# Reading an Antibody Interface on the FtsK Gamma Domain

The target is an FtsK gamma domain-containing protein from Pseudomonas. FtsK is a DNA translocase that helps coordinate chromosome segregation with cell division. The binder is an antibody Fv, with one heavy and one light variable domain. Every structure and every outcome below is a computer prediction, not a laboratory measurement, so whether any of these designs binds is unknown.

Target sequence: MNPESVTHWMPRPADPAKQDPVDPLYREAVAAVVQTQRASVAFLQRFLGIGYNRAARIIEAMERDRIVSGMNRDGARAVLMLEVPHA

Starting binder: VH: EVQLVESGPALVKPTQTLTLTCSFSGFSLSDPGIEISWIRQPPGKALEWLALIYVVSNLKYITYSSSLKTRLTISKDTSKSQVVLTMTNMDPVDTATYYCARVIELGFSDPLFVDLWGRGTLVTVSS VL: QPVLTQPPSASGTPGQRVTISCSGSSSNFGDLLVSWYQQVPGTAPKLLIYGNNKRPSGVPDRFSGSKSATSASLAISGLQSEDEADYYCAAVELYPRFTIVFGGGTKLTVL

This is the structural model for those sequences.
């Protein structure tokens, strides 16, 4: 099986970060993080009812989208979004 | 000063409903990473977790000990810095010191732990 | 739910090092973080150790914690008479829902 034969039928975006699949819970997770100002894997696990690895990937996606900061020296993240911008 | 103070009856009769109030000061439940729990200890016995509550805005997370969940209700009094625990159908085996506890989350360690305990209130269920 | 097993008692003489064990029964214990609480008779518990090995402000550095895949340990070096108390380990499960599990407690006697 040649994995490259699958990929060259689709044009790729210029931004490699857009190659990652969006978790179906991502928007709900962002809303919870922004409303509570809690940007932790443990909180997402409890609020969304999901396992650690999935919650961790969602938080990392929020960091890439600048919804939350990277971890500081204590392992905490700041929530960078106060509210959703108007369309 | 950061404090938790339990209040409620010292003596209840079997089958009655126990209502305990935890009054807290020096912090807010809206502070990120702060949650309230109830924990009990029968005389001379081990600690037993009962319930946890987290409420910010319209978001809430409430959990109970699986063995006691049909008898427990935990709620926040929105007009006061108080959390209320109700336990139905009290029995002499429920005689214990009941503690209100603050559970915190630190980002470095991630998991929650109890950083502050109230002094406890002894509840005796008559035989 | 994990069961946390502690020895019912431990003892030492002043100046010695004493360890108190906390064994987890579940296969996921290695992924859990352990906290330790001291309860002087007649008082509420107080936090000694969180996150397996971290001390909050105000806890002397002679208290230390460690963790393996199947057990946790609280060590008390330079044992003092005021260390005579009950000691509890605890672990928090987050999924599928929040639960705190306590060990049965260890009564430490200073001889």

## The site and the starting interface

Numbering runs sequentially along each chain and follows no antibody scheme. The site combines helical residues (among them Gln35, Thr36, Phe43 and Arg46) with loops that include Arg38, Gly49 to Gly51 and Asp74 to Ala76. It therefore offers positive charge, greasy patches and exposed backbone.

In the starting model, heavy Glu35 forms salt bridges with the target's Arg38 and Arg46, while heavy Glu105 pairs with Arg38 and hydrogen-bonds to Ser40. Light Tyr95 covers Gly49, Ile50 and Gly51. This design is the first template.

## CDR-H2 and the tip of CDR-H3

The first mutant carries asparagine in place of heavy Tyr54, glutamate in place of heavy Tyr61 and lysine in place of heavy Ser109. Tyr54 rests on the target's Thr36, Arg38 and Phe43, Tyr61 covers Arg46, and Ser109 only grazes Asp74. The combination is predicted to diminish binding, and the template stays. The model cannot place this mutant reliably, so its contacts do not show which mutation is at fault.

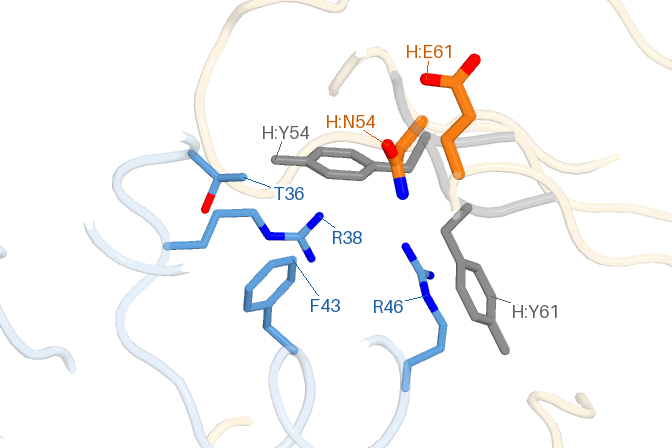
Close-up of asparagine for heavy Tyr54 and glutamate for heavy Tyr61, old side chains gray, new ones orange, and target Thr36, Arg38, Phe43 and Arg46 blue. The close-ups each come from a single predicted structure, whose polar contacts are dashed; some don't hold up in repeat predictions, and the text doesn't count them.

The next mutant puts asparagine in place of both heavy Gly107 and heavy Phe108. Gly107 lightly touches the target's Asp74, Gly75 and Ala76, and Phe108 lies on Gly75. The pair is predicted to boost binding and becomes the new template. Asn107 now hydrogen-bonds to the backbone of Asp74 and contacts Ala76; Asn108 reaches Ser40 and hydrogen-bonds to the backbone of Val41 and Gly75. Polar side chains probably suit this exposed backbone better, though the two mutations are not separated.

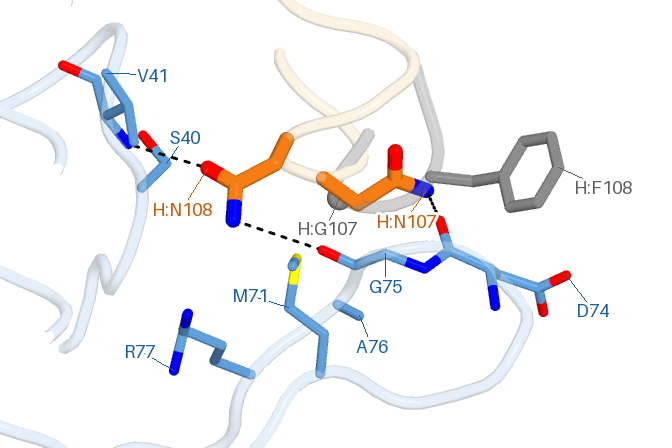
Close-up of asparagine for heavy Phe108 and heavy Gly107, the old binder laid onto the new pose, with target Ser40, Val41, Met71, Asp74, Gly75, Ala76 and Arg77.

Now phenylalanine stands in place of heavy Tyr54, which still covers the target's Thr36, Arg38 and Phe43, and glutamate in place of heavy Asn58, which has no steady contact. The modelled interaction gets weaker, so the template is kept. Phe54 holds on to Phe43 alone, and Glu58 touches nothing steadily. The narrower contact at position 54 may explain the loss, but position 58 changed too.

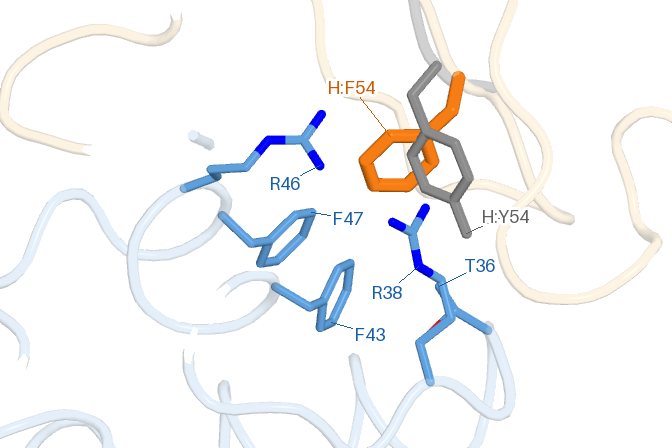
Close-up of phenylalanine for heavy Tyr54, with target Thr36, Arg38, Phe43, Arg46 and Phe47.

## The acidic residues facing Arg38 and Arg46

This mutant has proline in place of heavy Glu35, glycine in place of heavy Tyr54 and arginine in place of heavy Tyr61. It alters the salt bridges to the target's Arg38 and Arg46, the Tyr54 patch and the cover over Arg46. It is predicted to destabilize the complex severely, and the template stands. No dependable pose emerges. Proline cannot supply Glu35's negative charge, and Arg61 would bring positive charge towards Arg46; either could contribute.

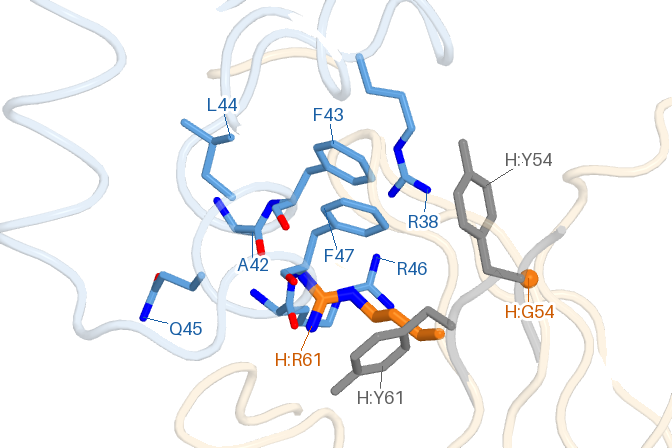
Close-up of arginine for heavy Tyr61 and glycine for heavy Tyr54, the variant laid onto the earlier design's pose, with target Arg38, Ala42, Phe43, Leu44, Gln45, Arg46 and Phe47.

Tryptophan in place of heavy Glu35 comes next, with tyrosine in place of heavy Glu105 and asparagine in place of light Tyr95. The two glutamates supply the salt bridges to the target's arginines, and Tyr95 covers Gly49, Ile50 and Gly51. The mutations are together predicted to be strongly deleterious and are not carried forward. The new contacts cannot be read with confidence, but losing two negative charges opposite two arginines is a likely cost.

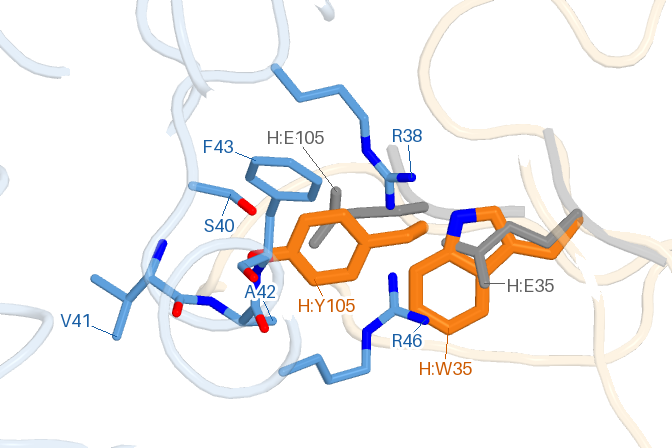
Close-up of tyrosine for heavy Glu105 and tryptophan for heavy Glu35, the variant laid onto the earlier design's pose, with target Arg38, Ser40, Val41, Ala42, Phe43 and Arg46.

Another mutant replaces the same two acids, with tyrosine in place of heavy Glu35 and methionine in place of heavy Glu105, and adds leucine in place of heavy Tyr54, the residue over the target's Thr36, Arg38 and Phe43. Affinity is expected to fall sharply, leaving the template unchanged. Again the pose is unreliable. The missing charge is a plausible cause, though Leu54 cannot be excluded.

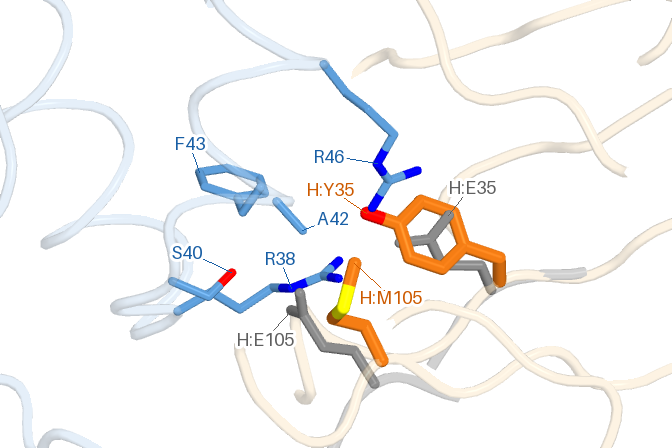
Close-up of methionine for heavy Glu105 and tyrosine for heavy Glu35, the variant laid onto the earlier design's pose, with target Arg38, Ser40, Ala42, Phe43 and Arg46.

Here Glu35 is left alone. Histidine sits in place of heavy Glu105, the partner of the target's Arg38 and Ser40; glutamine in place of heavy Pro111, which contacts Ala42; and isoleucine in place of heavy Lys60, which has no steady contact. The complex is predicted to be greatly destabilized, and the template remains. With no trustworthy pose, the best clue is that histidine lacks glutamate's negative charge.

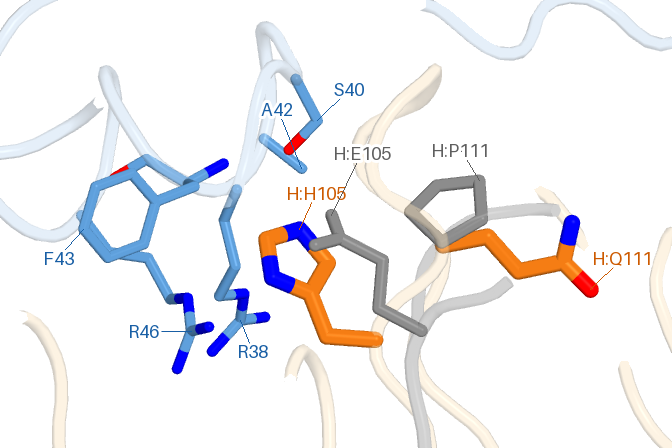
Close-up of histidine for heavy Glu105 and glutamine for heavy Pro111, the variant laid onto the earlier design's pose, with target Arg38, Ser40, Ala42, Phe43 and Arg46.

## The light-chain side

One mutant joins tryptophan in place of light Tyr95 to arginine in place of heavy Tyr54 and phenylalanine in place of heavy Leu59. Tyr95 covers the target's Gly49 to Gly51, Tyr54 meets Thr36, Arg38 and Phe43, and Leu59 fits against Ala32, Gln35 and Phe47. The modelled interaction gets much weaker, and the template is retained. The pose is uncertain; Arg54 would bring positive charge near Arg38, a possible factor among three.

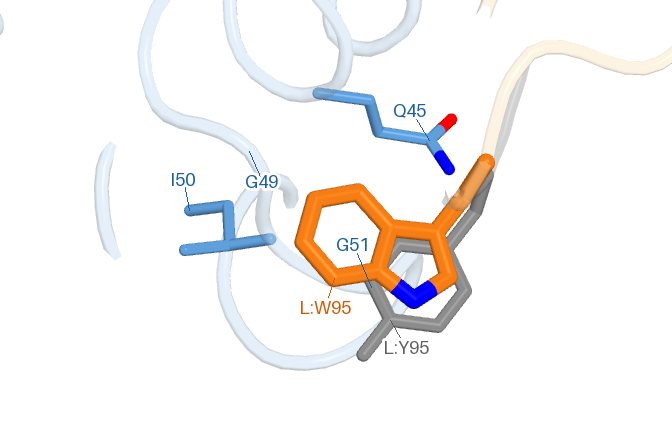
Close-up of tryptophan for light Tyr95, the variant laid onto the earlier design's pose, with target Gln45, Gly49, Ile50 and Gly51.

Next, serine takes the place of light Phe98 and threonine that of heavy Leu112, both of which lie against the target's Arg46. Lysine also stands in place of heavy Ser109, which in this template hydrogen-bonds to the backbone of Asp74. The set is predicted to be highly deleterious and is dropped. No reliable contacts replace the old ones, and the smaller side chains at 98 and 112 may leave Arg46 less covered.

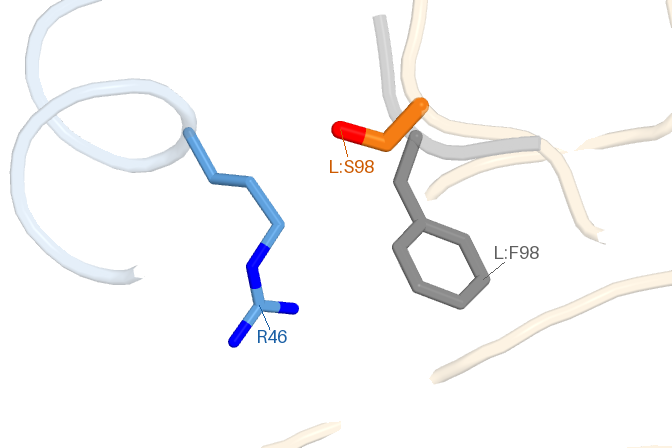
Close-up of serine for light Phe98, the variant laid onto the earlier design's pose, with target Arg46.

Isoleucine in place of light Phe98 keeps a greasy side chain near the target's Arg46. It arrives with proline in place of heavy Glu35, the double salt-bridge residue, and leucine in place of heavy Tyr54, over Thr36, Arg38 and Phe43. Binding is predicted to diminish greatly, so the template holds. The pose is again unclear; the lost Glu35 charge is one likely contributor, and isoleucine also lacks phenylalanine's aromatic ring.

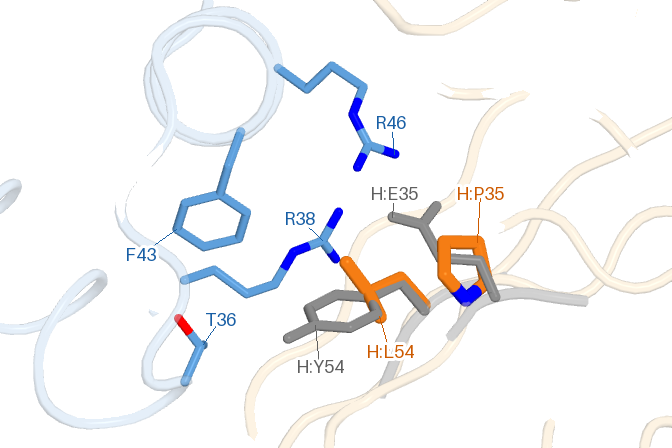
Close-up of leucine for heavy Tyr54 and proline for heavy Glu35, the variant laid onto the earlier design's pose, with target Thr36, Arg38, Phe43 and Arg46.

## CDR-H1 and CDR-H2 over the helix

This mutant has tryptophan in place of both heavy Val56, which touches the target's Thr36, and heavy Tyr61, which covers Arg46. It is predicted to destabilize the complex strongly, and the template is unchanged. Yet the new contacts look rich: Trp56 keeps Thr36 and hydrogen-bonds to the backbone of Gln35, while Trp61 spans Phe43, Arg46 and Phe47. Meanwhile heavy Tyr54 loses Thr36 and Phe43, and heavy Leu59 loses Gln35. The added bulk may disturb these neighbours.

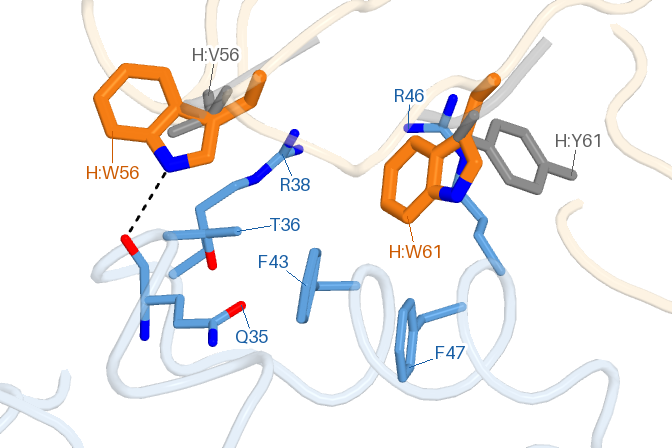
Close-up of tryptophan for heavy Tyr61 and heavy Val56, with target Gln35, Thr36, Arg38, Phe43, Arg46 and Phe47.

Glutamine now stands in place of heavy Pro32, which lightly touches the target's Thr36, Gln37 and Arg38, and in place of light Phe98, which covers Arg46. A large loss of affinity is expected, and the template survives. The pose is not dependable, but Phe98 had the firmer contact, and glutamine lacks its aromatic surface.

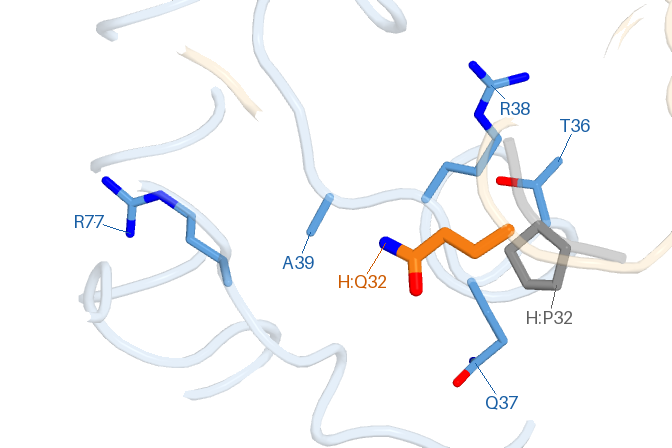
Close-up of glutamine for heavy Pro32, with target Thr36, Gln37, Arg38, Ala39 and Arg77.

Tyrosine in place of heavy Pro32 is combined with isoleucine in place of heavy Leu112, which lies on the target's Arg46, and phenylalanine in place of light Tyr95, over Gly49 to Gly51. The combination is predicted to be deleterious, and the template stays. Tyr32 gains firm contact with Gln37 and Arg38, heavy Asn108 gains Ala39, and Phe95 keeps all its partners. Only Ile112 slackens, against Arg46, which may matter; the contacts do not settle it.

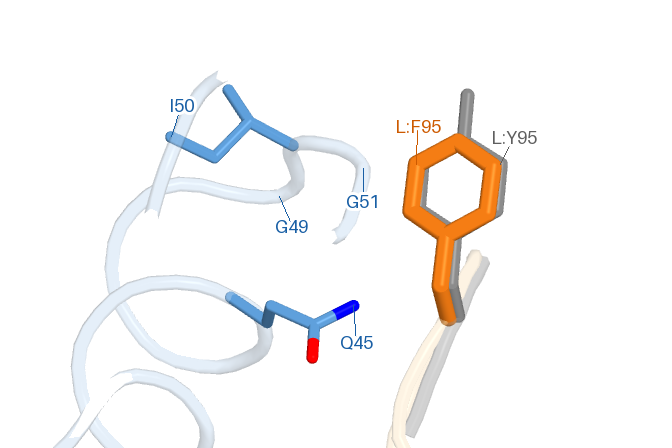
Close-up of phenylalanine for light Tyr95, with target Gln45, Gly49, Ile50 and Gly51.

## Adjustments across both chains

The following mutant has leucine in place of heavy Tyr54, on the target's Thr36, Arg38 and Phe43; asparagine in place of heavy Val56, on Thr36; and valine in place of light Leu94, on Ala42, Gln45 and Arg46. It is predicted to boost binding and becomes the template. Leu54 touches its old partners only lightly, Asn56 has no steady contact, and Val94 keeps all three of its own. Heavy Asn108 loses Ser40 and Val41, but heavy Leu59 gains Phe43 and a hydrogen bond from its backbone to Gln35, and heavy Glu105 adds a salt bridge to Arg46. That extra charge pairing may help; no single mutation earns the credit.

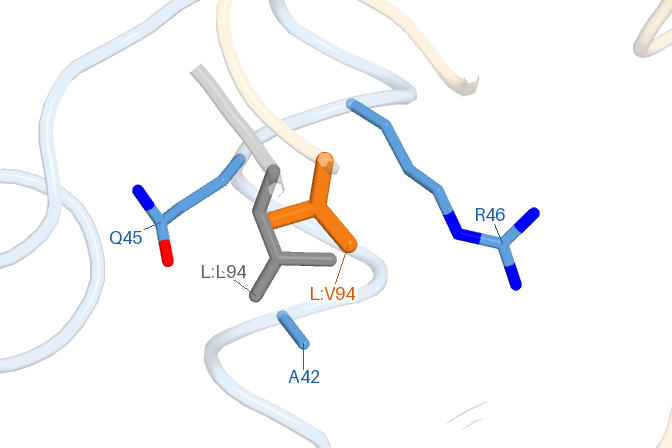
Close-up of valine for light Leu94, with target Ala42, Gln45 and Arg46.

On this template, aspartate goes in place of heavy Leu112, which barely meets the target's Arg46. Proline replaces heavy Ser57, lightly touching Gln35 and Thr36, and methionine replaces heavy Ile34, which has no steady contact. The modelled interaction gets stronger, so this mutant is the new template. Asp112 forms salt bridges with both Arg38 and Arg46, heavy Asn56 hydrogen-bonds to the backbone of Gln35, and heavy Pro32 settles on Thr36. Heavy Leu59 loses its recent gains, and Glu105 its bridge to Arg46. The new negative charge is the likeliest benefit, though it is not isolated.

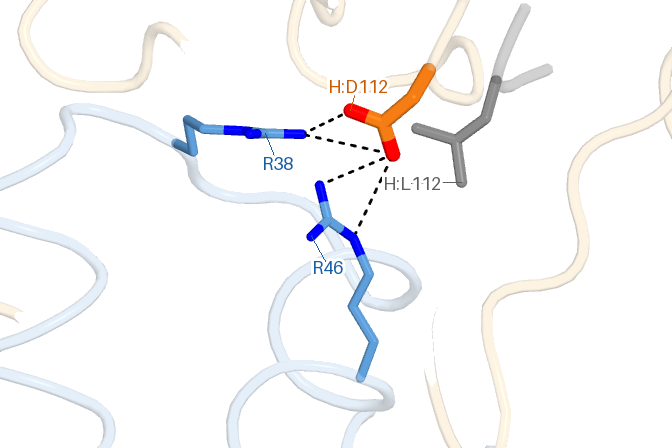
Close-up of aspartate for heavy Leu112, with target Arg38 and Arg46.

Finally come threonine in place of heavy Asp31, valine in place of heavy Ile104 and tyrosine in place of light Leu33, none of which steadily touches the target. The set is predicted to be neutral, and the template is kept. The new residues make no steady contact either; light Val94 merely gains Gln45. Changes away from the interface plausibly leave it much as it was.

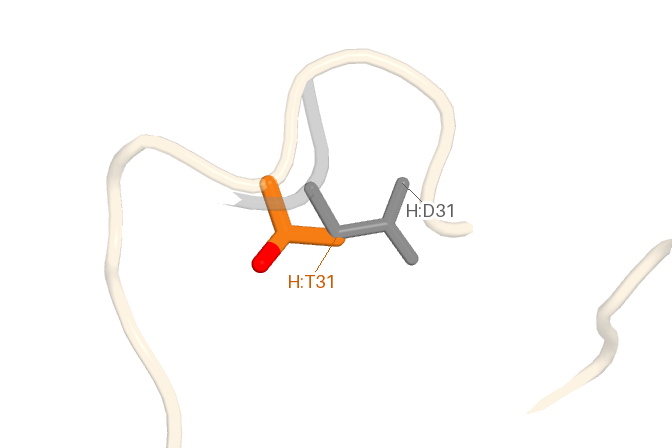
Close-up of threonine for heavy Asp31, with no target residue close enough to be drawn.

The best design is therefore the template carrying Asp112, Pro57 and Met34, together with the earlier Leu54, Asn56, Asn107, Asn108 and light Val94. Its affinity is predicted to be far better than the starting design's.

Final binder: VH: EVQLVESGPALVKPTQTLTLTCSFSGFSLSDPGMEISWIRQPPGKALEWLALILVNPNLKYITYSSSLKTRLTISKDTSKSQVVLTMTNMDPVDTATYYCARVIELNNSDPDFVDLWGRGTLVTVSS VL: QPVLTQPPSASGTPGQRVTISCSGSSSNFGDLLVSWYQQVPGTAPKLLIYGNNKRPSGVPDRFSGSKSATSASLAISGLQSEDEADYYCAAVEVYPRFTIVFGGGTKLTVL

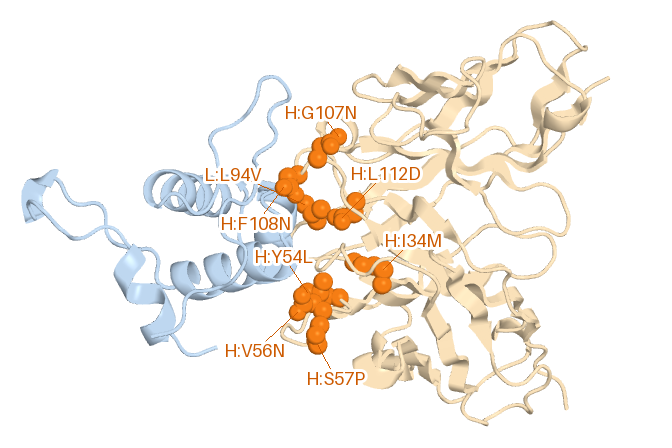
The whole final complex, target pale blue and binder pale orange, with the side chains that differ from the start as orange spheres.

## What this target wants from a binder

The predictions favor negative charge opposite the target's Arg38 and Arg46. Heavy Glu35 and Glu105 are best left acidic: every mutant that replaces either one falls sharply, though always with other mutations present. Aspartate at heavy 112 extends the pattern, whereas threonine and isoleucine there appear only in weaker mutants.

Near Asp74 to Arg77, small polar residues at heavy 107 and 108 look favorable, with the two asparagines tested only as a pair. On the light chain, the aromatic rings of Tyr95 and Phe98 are worth keeping over Gly49 to Gly51 and Arg46. The evidence is softer at 95, where phenylalanine preserves the contacts within a weaker mutant.

In CDR-H2, heavy Tyr61 and Leu59 are also sensible to retain, and paired tryptophans at 56 and 61 are best avoided, even though they add contacts. Position 54 stays ambiguous: leucine appears in both stronger and weaker mutants, so its company matters. The broader lesson is to judge a mutation by the whole interface, since a new contact can come at a neighbour's expense.